# Fitting a helical minibinder to a DUF6036 protein

The site on this DUF6036 domain-containing protein, from a Nitrospirota bacterium, poses a mixed chemical problem. Acidic and basic side chains lie among small hydrophobic patches and exposed loop backbone, so a binder must cover nonpolar surface while finding partners for the polar groups it takes out of water. Ours is a 74-residue minibinder that meets the site with two helices. Every structure here is a model, and every gain, loss or lack of change is estimated by computation rather than measured.

Target sequence: MEQKILKQFNRIVDFLEKQPEKIELIVIGGLARYFYNLPRHTIDIDAEIKCSSSVYEKLYNFCQKANILINIGENISGWGIIPLPEGYRKRATTIKETSNLSIKVLSPIDYVFSKLARGTEQDIHDALDVCRHFKISQDAIQKHLSLVKLPLDPESRFFIERLEIFKEKLTSK

Starting binder: MTLEERYAEVRRLYFEALKEYDRLEKALQEAEETDGWTDEDYRRLHEYADLKDYLRWLRKELRRIWRLMQREAQ

In silico complex, binder last:
């Protein structure tokens, strides 16, 4: 059964494959769940892209005309108030490689940290689902925390508190 | 209003907007499970897109206010 979001993603991939430059794409958010074999219904395509500004502008215009909702940019670590763990691009796993297009998905533990960085009730639920699916332990999370370059501001303390509560939730179920 | 009070207010707005964003996302996910989007569903879609921009703005504003607070603290 093919989902609407996967059809829309394939249209983006087809568009990018025709561009005259090398492009790197890292799938994140709800779309990443499909590549984890743990799908959750999602309505927009979230990704990091490395490409020229010209290609990005063409992609944006293509998606706008096709009514494809996107949240795609150059530096996903800067989207939240807490950055992603350092090295997330290297940890991302390959979905597809063509002559000019590399498509990867955010590693499950980096996905978990992306959800904890925002930390809504739904985000916590998503992080729990992925941790349980991939058997990510409380200890693995604690170890991975050392890769987060915490800003020198109050949001870092709030993040740490959220992470401690999350670890308790993970071990109590 | 002090910079500390402004920081707290912008922070409150950010997390309130996040709650609304999640609520709209869930409503839109439920709508996609049906074969027919209503006018209300399309209105929610536009609100959802607007909230994305608003959240980015609030995050930048939090960082801006924090930097000002650091300069005042010497």
């Amino acid at each position: 059964m093919e989902q609407k979001i996967l059809k829309q993603f394939n249209r983006i991939v087809d568009f990018l494959e025709k561009q005259p430059e090398k492009i790197e794409l890292i799938v994140i958010g709800g779309l990443a769940r499909y590549f984890y074999n743990l799908p959750r219904h999602t309505i927009d395509i979230d990704a990091e892209i490395k490409c020229s500004s010209s290609v990005y502008e063409k992609l944006y215009n293509f998606c706008q005309k096709a009514n494809i909702l996107i949240n795609i940019g150059e530096n996903i670590s800067g989207w939240g108030i807490i950055p992603l763990p350092e090295g997330y691009r290297k940890r991302a796993t390959t979905i597809k490689e063509t002559s000019n297009l590399s498509i990867k998905v955010l590693s499950p533990i980096d996905y978990v940290f992306s959800k904890l960085a925002r930390g809504t009730e739904q985000d916590i639920h998503d992080a729990l689902d992925v941790c349980r699916h991939f058997k990510i332990s409380q200890d693995a999370i604690q170890k991975h925390l050392s890769l987060v370059k915490l800003p020198l501001d109050p949001e870092s303390r709030f993040f740490i508190e959220r992470l401690e509560i999350f670890k308790e939730k993970l071990t109590s179920k | 209003m002090t910079l500390e009070e402004r920081y707290a207010e912008v922070r409150r707005l950010y997390f309130e907007a996040l709650k609304e964003y999640d609520r709209l996302e869930k409503a839109l996910q439920e709508a996609e499970e049906t074969d027919g989007w209503t006018d209300e569903d399309y209105r929610r879609l536009h609100e959802y897109a607007d909230l994305k921009d608003y959240l980015r703005w609030l995050r930048k504003e939090l960082r801006r206010i924090w930097r000002l607070m650091q300069r005042e603290a010497q």

Each trial alters the running best, initially this starting binder, and is compared with it.

Trial 1. With E32K and E33D, the design is predicted to bind more weakly. The binder's Glu32, in helix 1, forms a salt bridge with target Lys4, hydrogen bonds to His41 and rests against Ile43; lysine only grazes His41. Position 33 loses a marginal contact. New interactions, including binder Lys26 with target Glu121, do not compensate. Charge reversal beside Lys4 is the likelier culprit, though the pair is not separated.

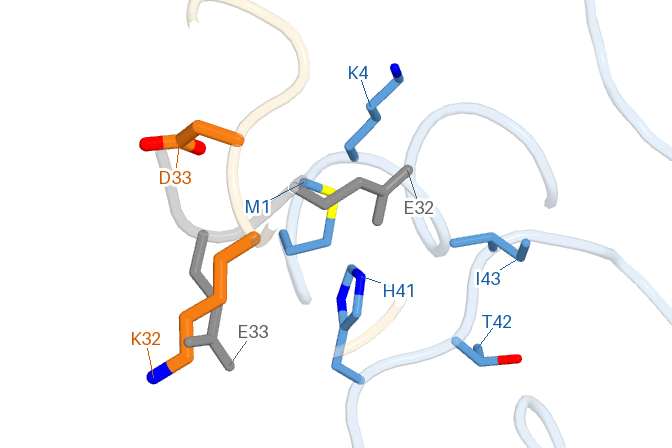
E32K and E33D near target Lys4, His41 and Ile43, with old side chains gray, new ones orange and target residues blue. Dashes in these pictures mark polar contacts in a single prediction; the text counts only contacts that most of the models share.

Trial 2. E25D with L62A is predicted to be severely damaging. The binder's Glu25 lies near the like-charged target Asp44, while Leu62, in helix 2, covers target Ile81. Aspartate keeps the charge on a shorter arm, and alanine gives up most of a hydrophobic side chain. The complex can no longer be modelled reliably, and either replacement could be responsible.

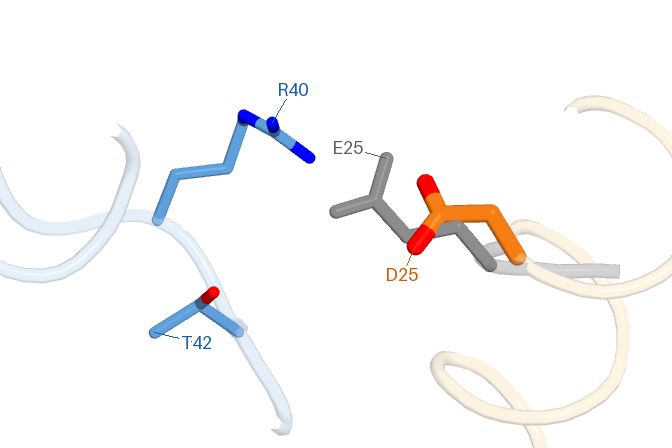
E25D beside target Arg40 and Thr42.

Trial 3. The pair L18Q and R63G is predicted to be deleterious. Leu18 of the binder lies against target Arg118 and Thr120, and its Arg63 hydrogen bonds to the backbone of target Gly80. Glutamine makes a nonpolar contact polar, while glycine removes a donor and may loosen helix 2. No dependable binding arrangement emerges to tell these effects apart.

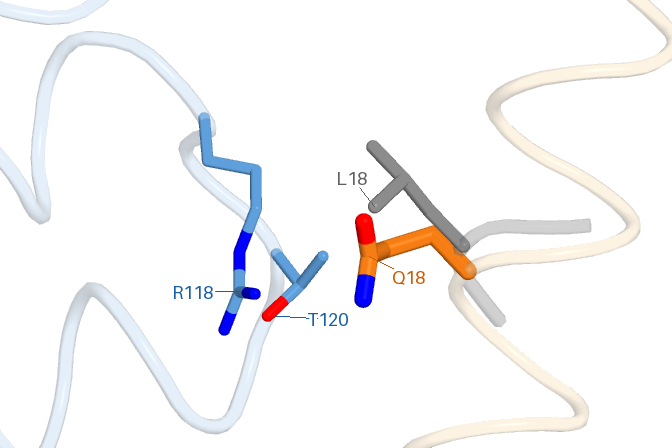
L18Q beside target Arg118 and Thr120.

Trial 4. Y7N and Q29I give a design predicted to bind more weakly. The binder's Tyr7 leans on target Pro154 and hydrogen bonds to Glu155, whereas the shorter asparagine holds neither. Toward the other end of helix 1, Gln29 hydrogen bonds to target Arg40 and His41; isoleucine keeps only a packing contact with His41. Both losses plausibly contribute.

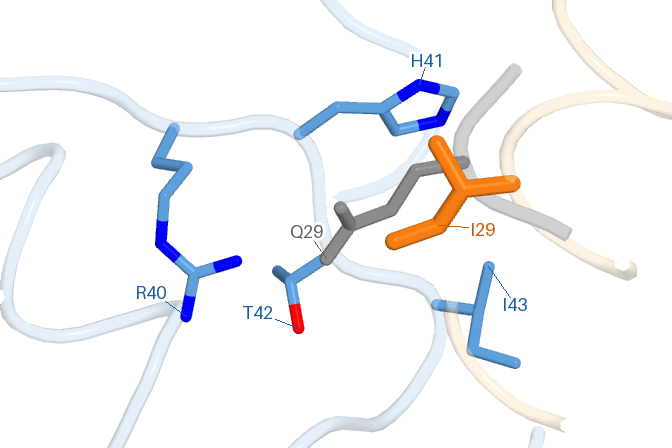
Q29I against the target stretch from Arg40 to Ile43.

Trial 5. D22N alone is predicted to be damaging. The binder's Asp22 forms a salt bridge with target Arg118 and a hydrogen bond with Thr120, albeit close to the acidic Asp123. Asparagine has nearly the same shape without the charge, and leaves the binder's placement uncertain. I infer that the carboxylate earns more than it costs here.

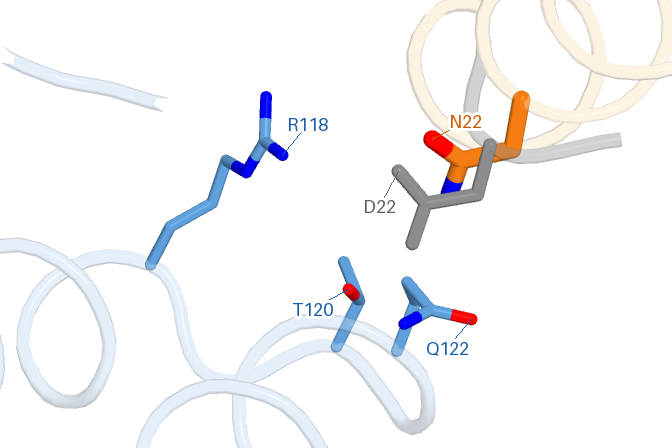
D22N near target Arg118, Thr120 and Gln122.

Trial 6. K26V is predicted to be advantageous, and becomes part of the running best. Neither lysine nor valine at this helix 1 position holds a persistent contact with the target, so the contacts do not explain the gain. Removing a positive charge may help indirectly, but that is conjecture.

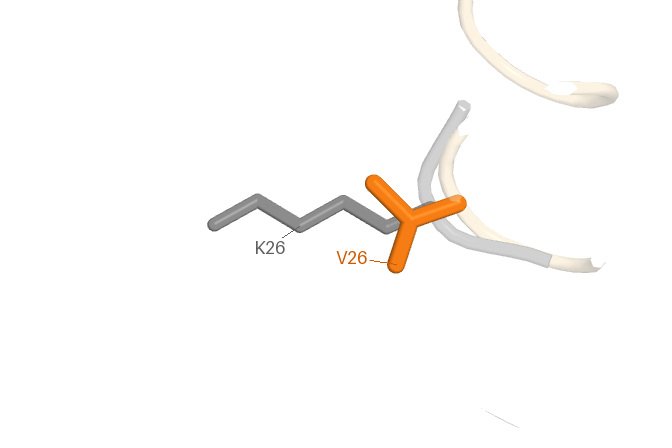
K26V, with no target residue close enough to be drawn.

Trial 7. Q70M is predicted to be neutral and is not adopted. Late in helix 2, the binder's Gln70 only brushes target Leu152, and methionine makes no lasting contact. Extra hydrophobicity presumably has little to offer at this edge.

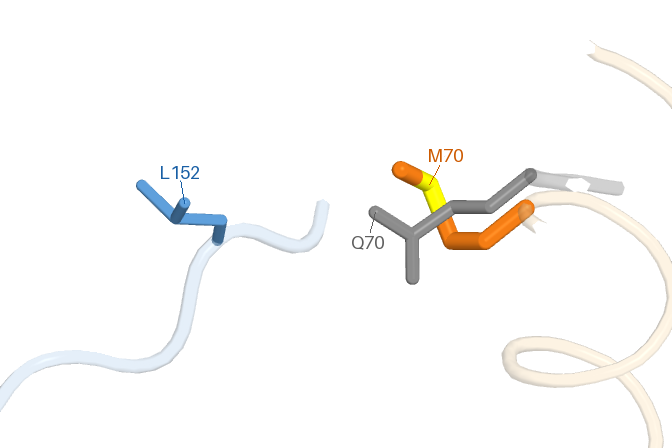
Q70M near target Leu152.

Trial 8. Combining R11K with L18M is predicted to weaken binding greatly. The binder's Arg11 lies against target Phe158 and forms a salt bridge with Glu155, despite the nearby Arg162. Lysine keeps the charge but lacks the flat guanidinium group, and methionine puts a flexible chain where Leu18 meets target Arg118 and Thr120. Both look conservative, yet together they leave no trustworthy model of the complex.

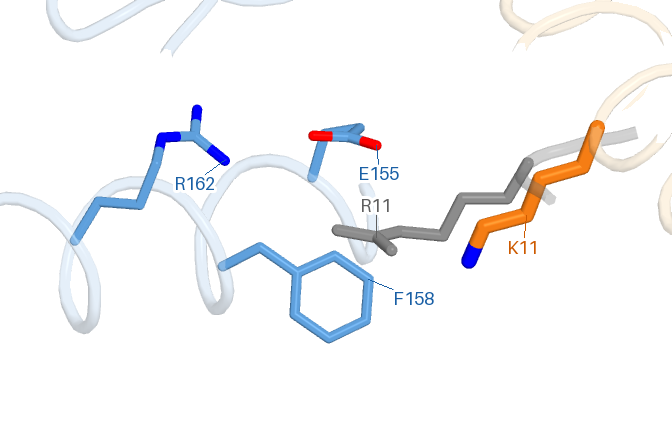
R11K near target Glu155, Phe158 and Arg162.

Trial 9. For Y7K, the prediction is much weaker binding. This isolates the binder's Tyr7, whose ring meets target Pro154 and which hydrogen bonds to Glu155. Lysine might seem a good partner for that glutamate, but the binder no longer docks convincingly. A positive charge apparently cannot stand in for the ring and its hydroxyl.

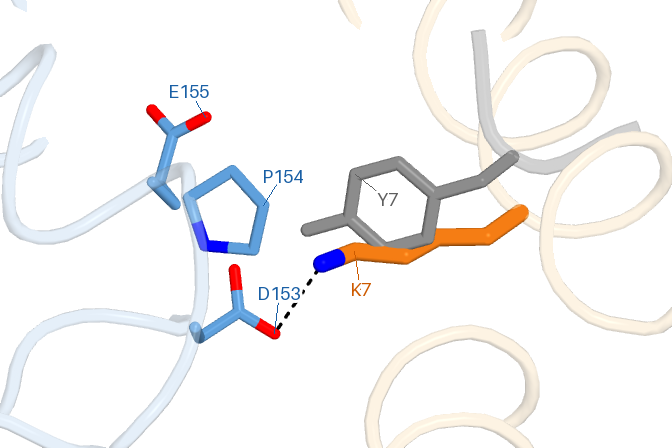
Y7K near target Asp153, Pro154 and Glu155.

Trial 10. E33K is predicted to be tolerated, with no real gain, so the running best stands. The binder's Glu33 rests against target His41, which lysine only skims. Indifference to charge reversal suggests a peripheral position, and strengthens the suspicion that E32K does the harm in trial 1.

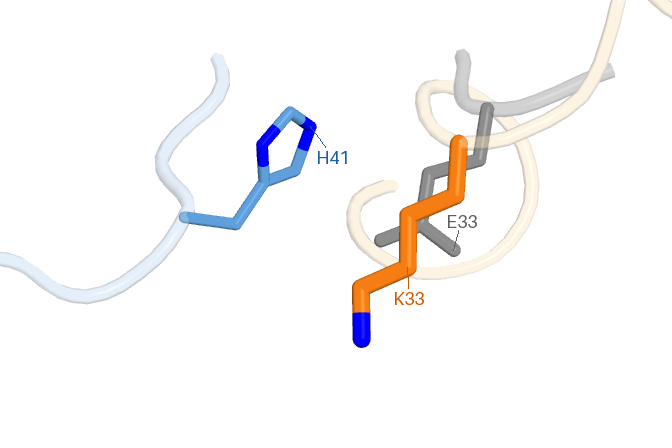
E33K beside target His41.

Trial 11. R11K together with Y14H is predicted to be strongly deleterious. The binder shifts on the target: Lys11 meets target Gly78 instead of Glu155 and Phe158, and His14 hydrogen bonds to the backbone of Trp79, where Tyr14 formerly covered Ile81. The links from binder Tyr7 to target Glu155 and from binder Glu32 to target Lys4 also break. The new contacts seem poor compensation for a displaced helix.

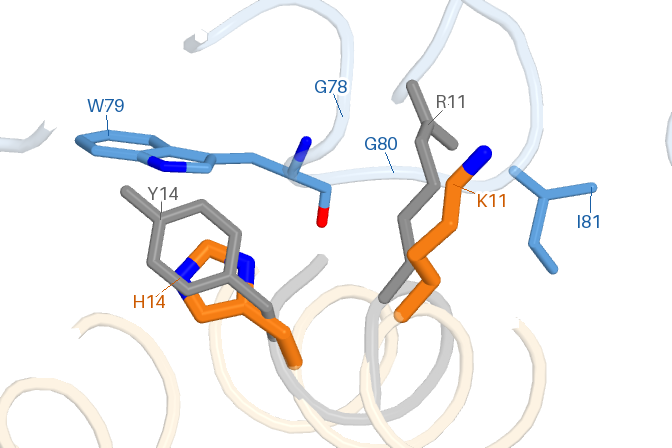
R11K and Y14H near target Gly78, Trp79 and Ile81, with the old binder laid onto the new pose.

Trial 12. The design carrying R11K and K52M is predicted to bind far more weakly. Besides altering the binder's Arg11, this removes the salt bridge from its Lys52, in helix 2, to target Asp44, since methionine is uncharged. The resulting placement is too uncertain to interpret. R11K now accompanies a large loss with three different partners, which casts suspicion on it without isolating it.

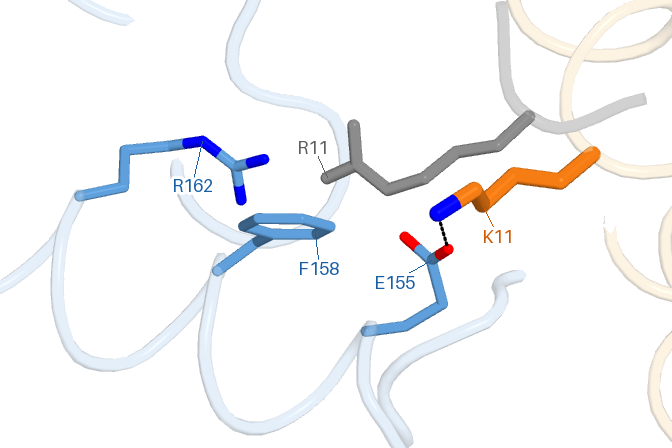
R11K beside target Glu155, Phe158 and Arg162.

Trial 13. R11P with R63H is predicted to be highly damaging. Proline cannot supply the salt bridge from binder Arg11 to target Glu155 and is likely to distort helix 1. Histidine may be too short to reach the target's Gly80 backbone as binder Arg63 does. No credible complex is obtained, so both explanations remain inferences.

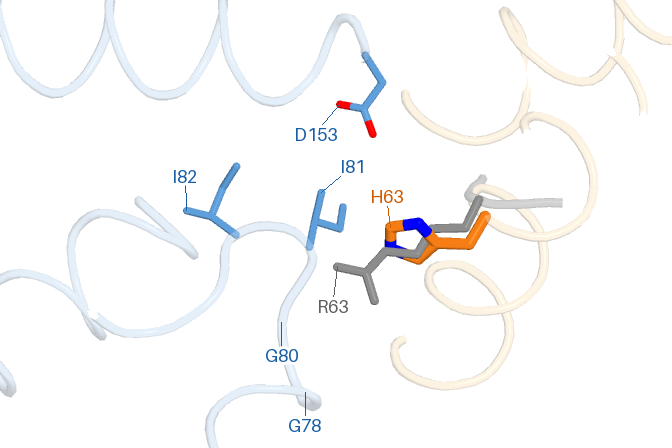
R63H near target Gly80, Ile81 and Asp153.

Trial 14. With Q29D and R63K, the binder is predicted to bind more tightly, and both are carried forward. Its Gln29 hydrogen bonds to target His41; Asp29 instead forms a salt bridge with Arg40, hydrogen bonds to the Ile43 backbone and nestles against His41 and Thr42. At binder position 63, the hydrogen bond moves from the backbone of target Gly80 to that of Ile81, and binder Leu62 gains contact with target Glu155. A carboxylate suits a loop offering an arginine and backbone amides, but the credit belongs to the pair.

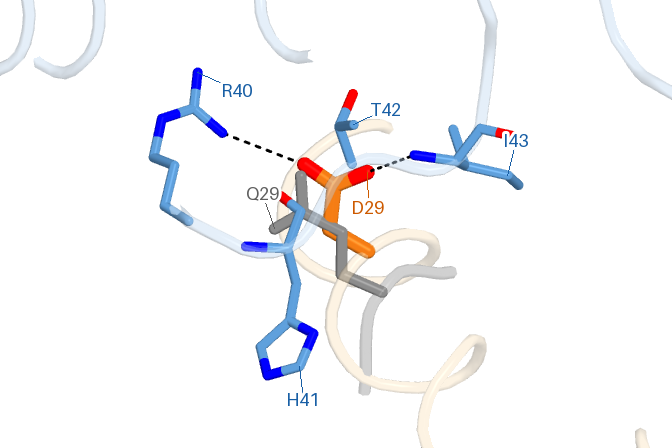
Q29D against target Arg40, His41, Thr42 and Ile43.

Trial 15. L28K plus Y48F is predicted to be very deleterious. The binder's Lys28 still touches target Ile43, but brings a charge to a contact that leucine kept nonpolar. Its Phe48, in helix 2, lies against target Ile43, Asp44 and Leu69, yet lacks the hydroxyl that bonded to Asp44. Binder Asp29 and Lys52 also lose hydrogen bonds, to target Ile43 and Asn71 respectively. Added packing apparently cannot repay the disrupted polar network.

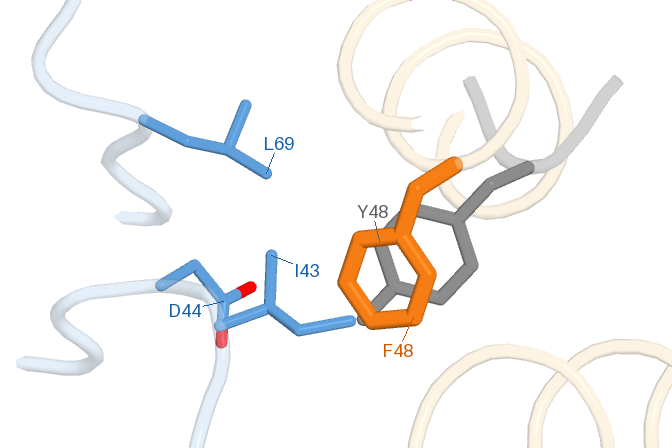
Y48F near target Ile43, Asp44 and Leu69.

Trial 16. Much weaker binding is predicted for Y7I with R11Q. The binder's Ile7 keeps neither of tyrosine's contacts with target Pro154 and Glu155. Its Gln11 hydrogen bonds to Glu155 but gives up arginine's salt bridge and contact with Phe158. Hydrophobic bulk and a neutral donor seem inadequate substitutes, at least together.

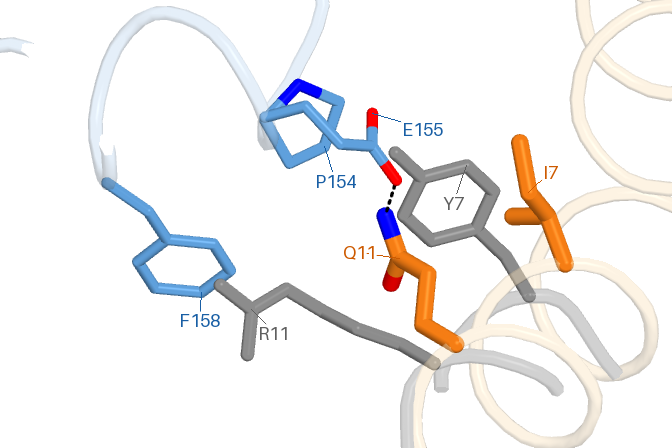
Y7I and R11Q near target Pro154, Glu155 and Phe158.

Trial 17. D22N, now in the updated running best, is again predicted to be deleterious. Here the binder's Asp22 simply touches target Thr120, and asparagine keeps that contact while adding a hydrogen bond. These contacts do not account for the loss. Attraction to target Arg118, even without a steady salt bridge, would fit both tests of this replacement.

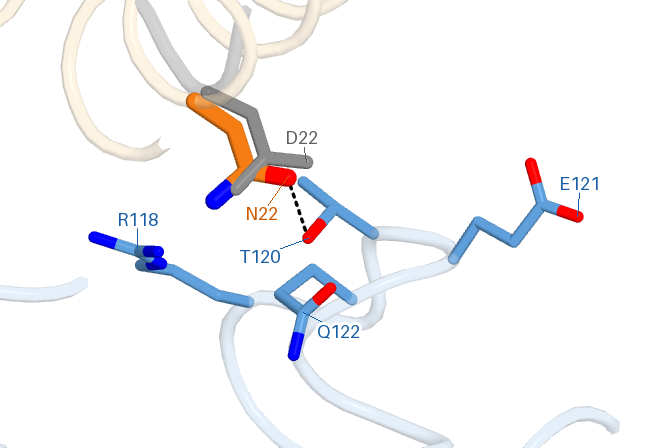
D22N near target Arg118, Thr120, Glu121 and Gln122.

Trial 18. F15Y with E33G is predicted to be beneficial, and both are kept. The binder's Phe15 lightly touches target Arg118, Glu155 and Arg162; tyrosine is just as peripheral, near Ile81, Glu155 and Arg162. Gly33 surrenders glutamate's hydrogen bond to target His41, and binder Lys63 no longer lies against target Ile81. The contacts offer no clear reason for the gain, and neither replacement is tested alone.

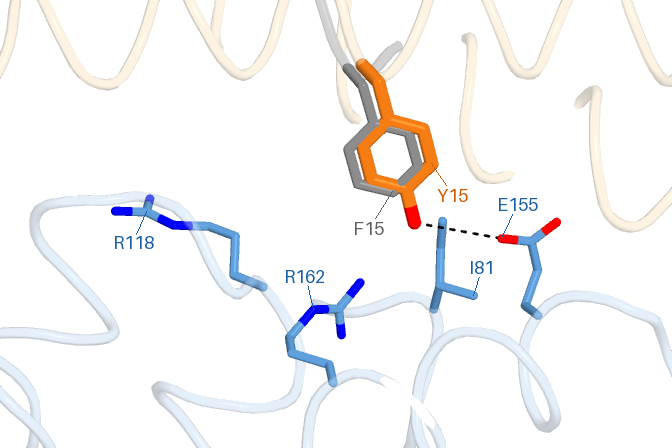
F15Y near target Ile81, Arg118, Glu155 and Arg162.

The best design overall carries F15Y, K26V, Q29D, E33G and R63K. It is predicted to bind far more tightly than the starting binder, with a confidently modelled interface in which its Val26 now touches target Gln122.

Final binder: MTLEERYAEVRRLYYEALKEYDRLEVALDEAEGTDGWTDEDYRRLHEYADLKDYLRWLRKELKRIWRLMQREAQ

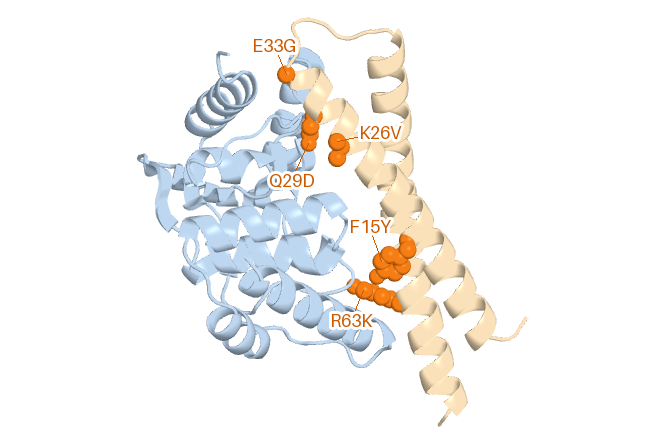
The whole final complex, with the target pale blue, the binder pale orange and side chains that differ from the start as orange spheres.

The predictions favor a helix 1 with charges matched to the target along its length. At one end, keep binder Tyr7 and Arg11 against target Pro154, Glu155 and Phe158. In the middle, keep an aspartate at 22 near target Arg118 and Thr120, with valine preferred to lysine at 26. At the other end, carboxylates at 29 and 32 suit target Arg40 and Lys4. The evidence is most direct for positions 7, 22 and 26, which are tested singly.

Between these charges, the models favor nonpolar cover from binder Tyr14 on target Ile81, Leu18 on Arg118 and Thr120, and Leu28 on Ile43. Helix 2 supplies donors, with binder Tyr48 reaching target Asp44 and Lys52 reaching Asn71. Its Arg59 and Trp66 bond to the target backbone at Gly78, Trp79 and Leu152, although neither is ever varied. Binder positions 33 and 70 appear permissive. The predictions argue against losing the ring at 7, neutralizing 22, reversing the charge at 32 or treating lysine as equivalent to arginine at 11, though those last two warnings rest on paired replacements.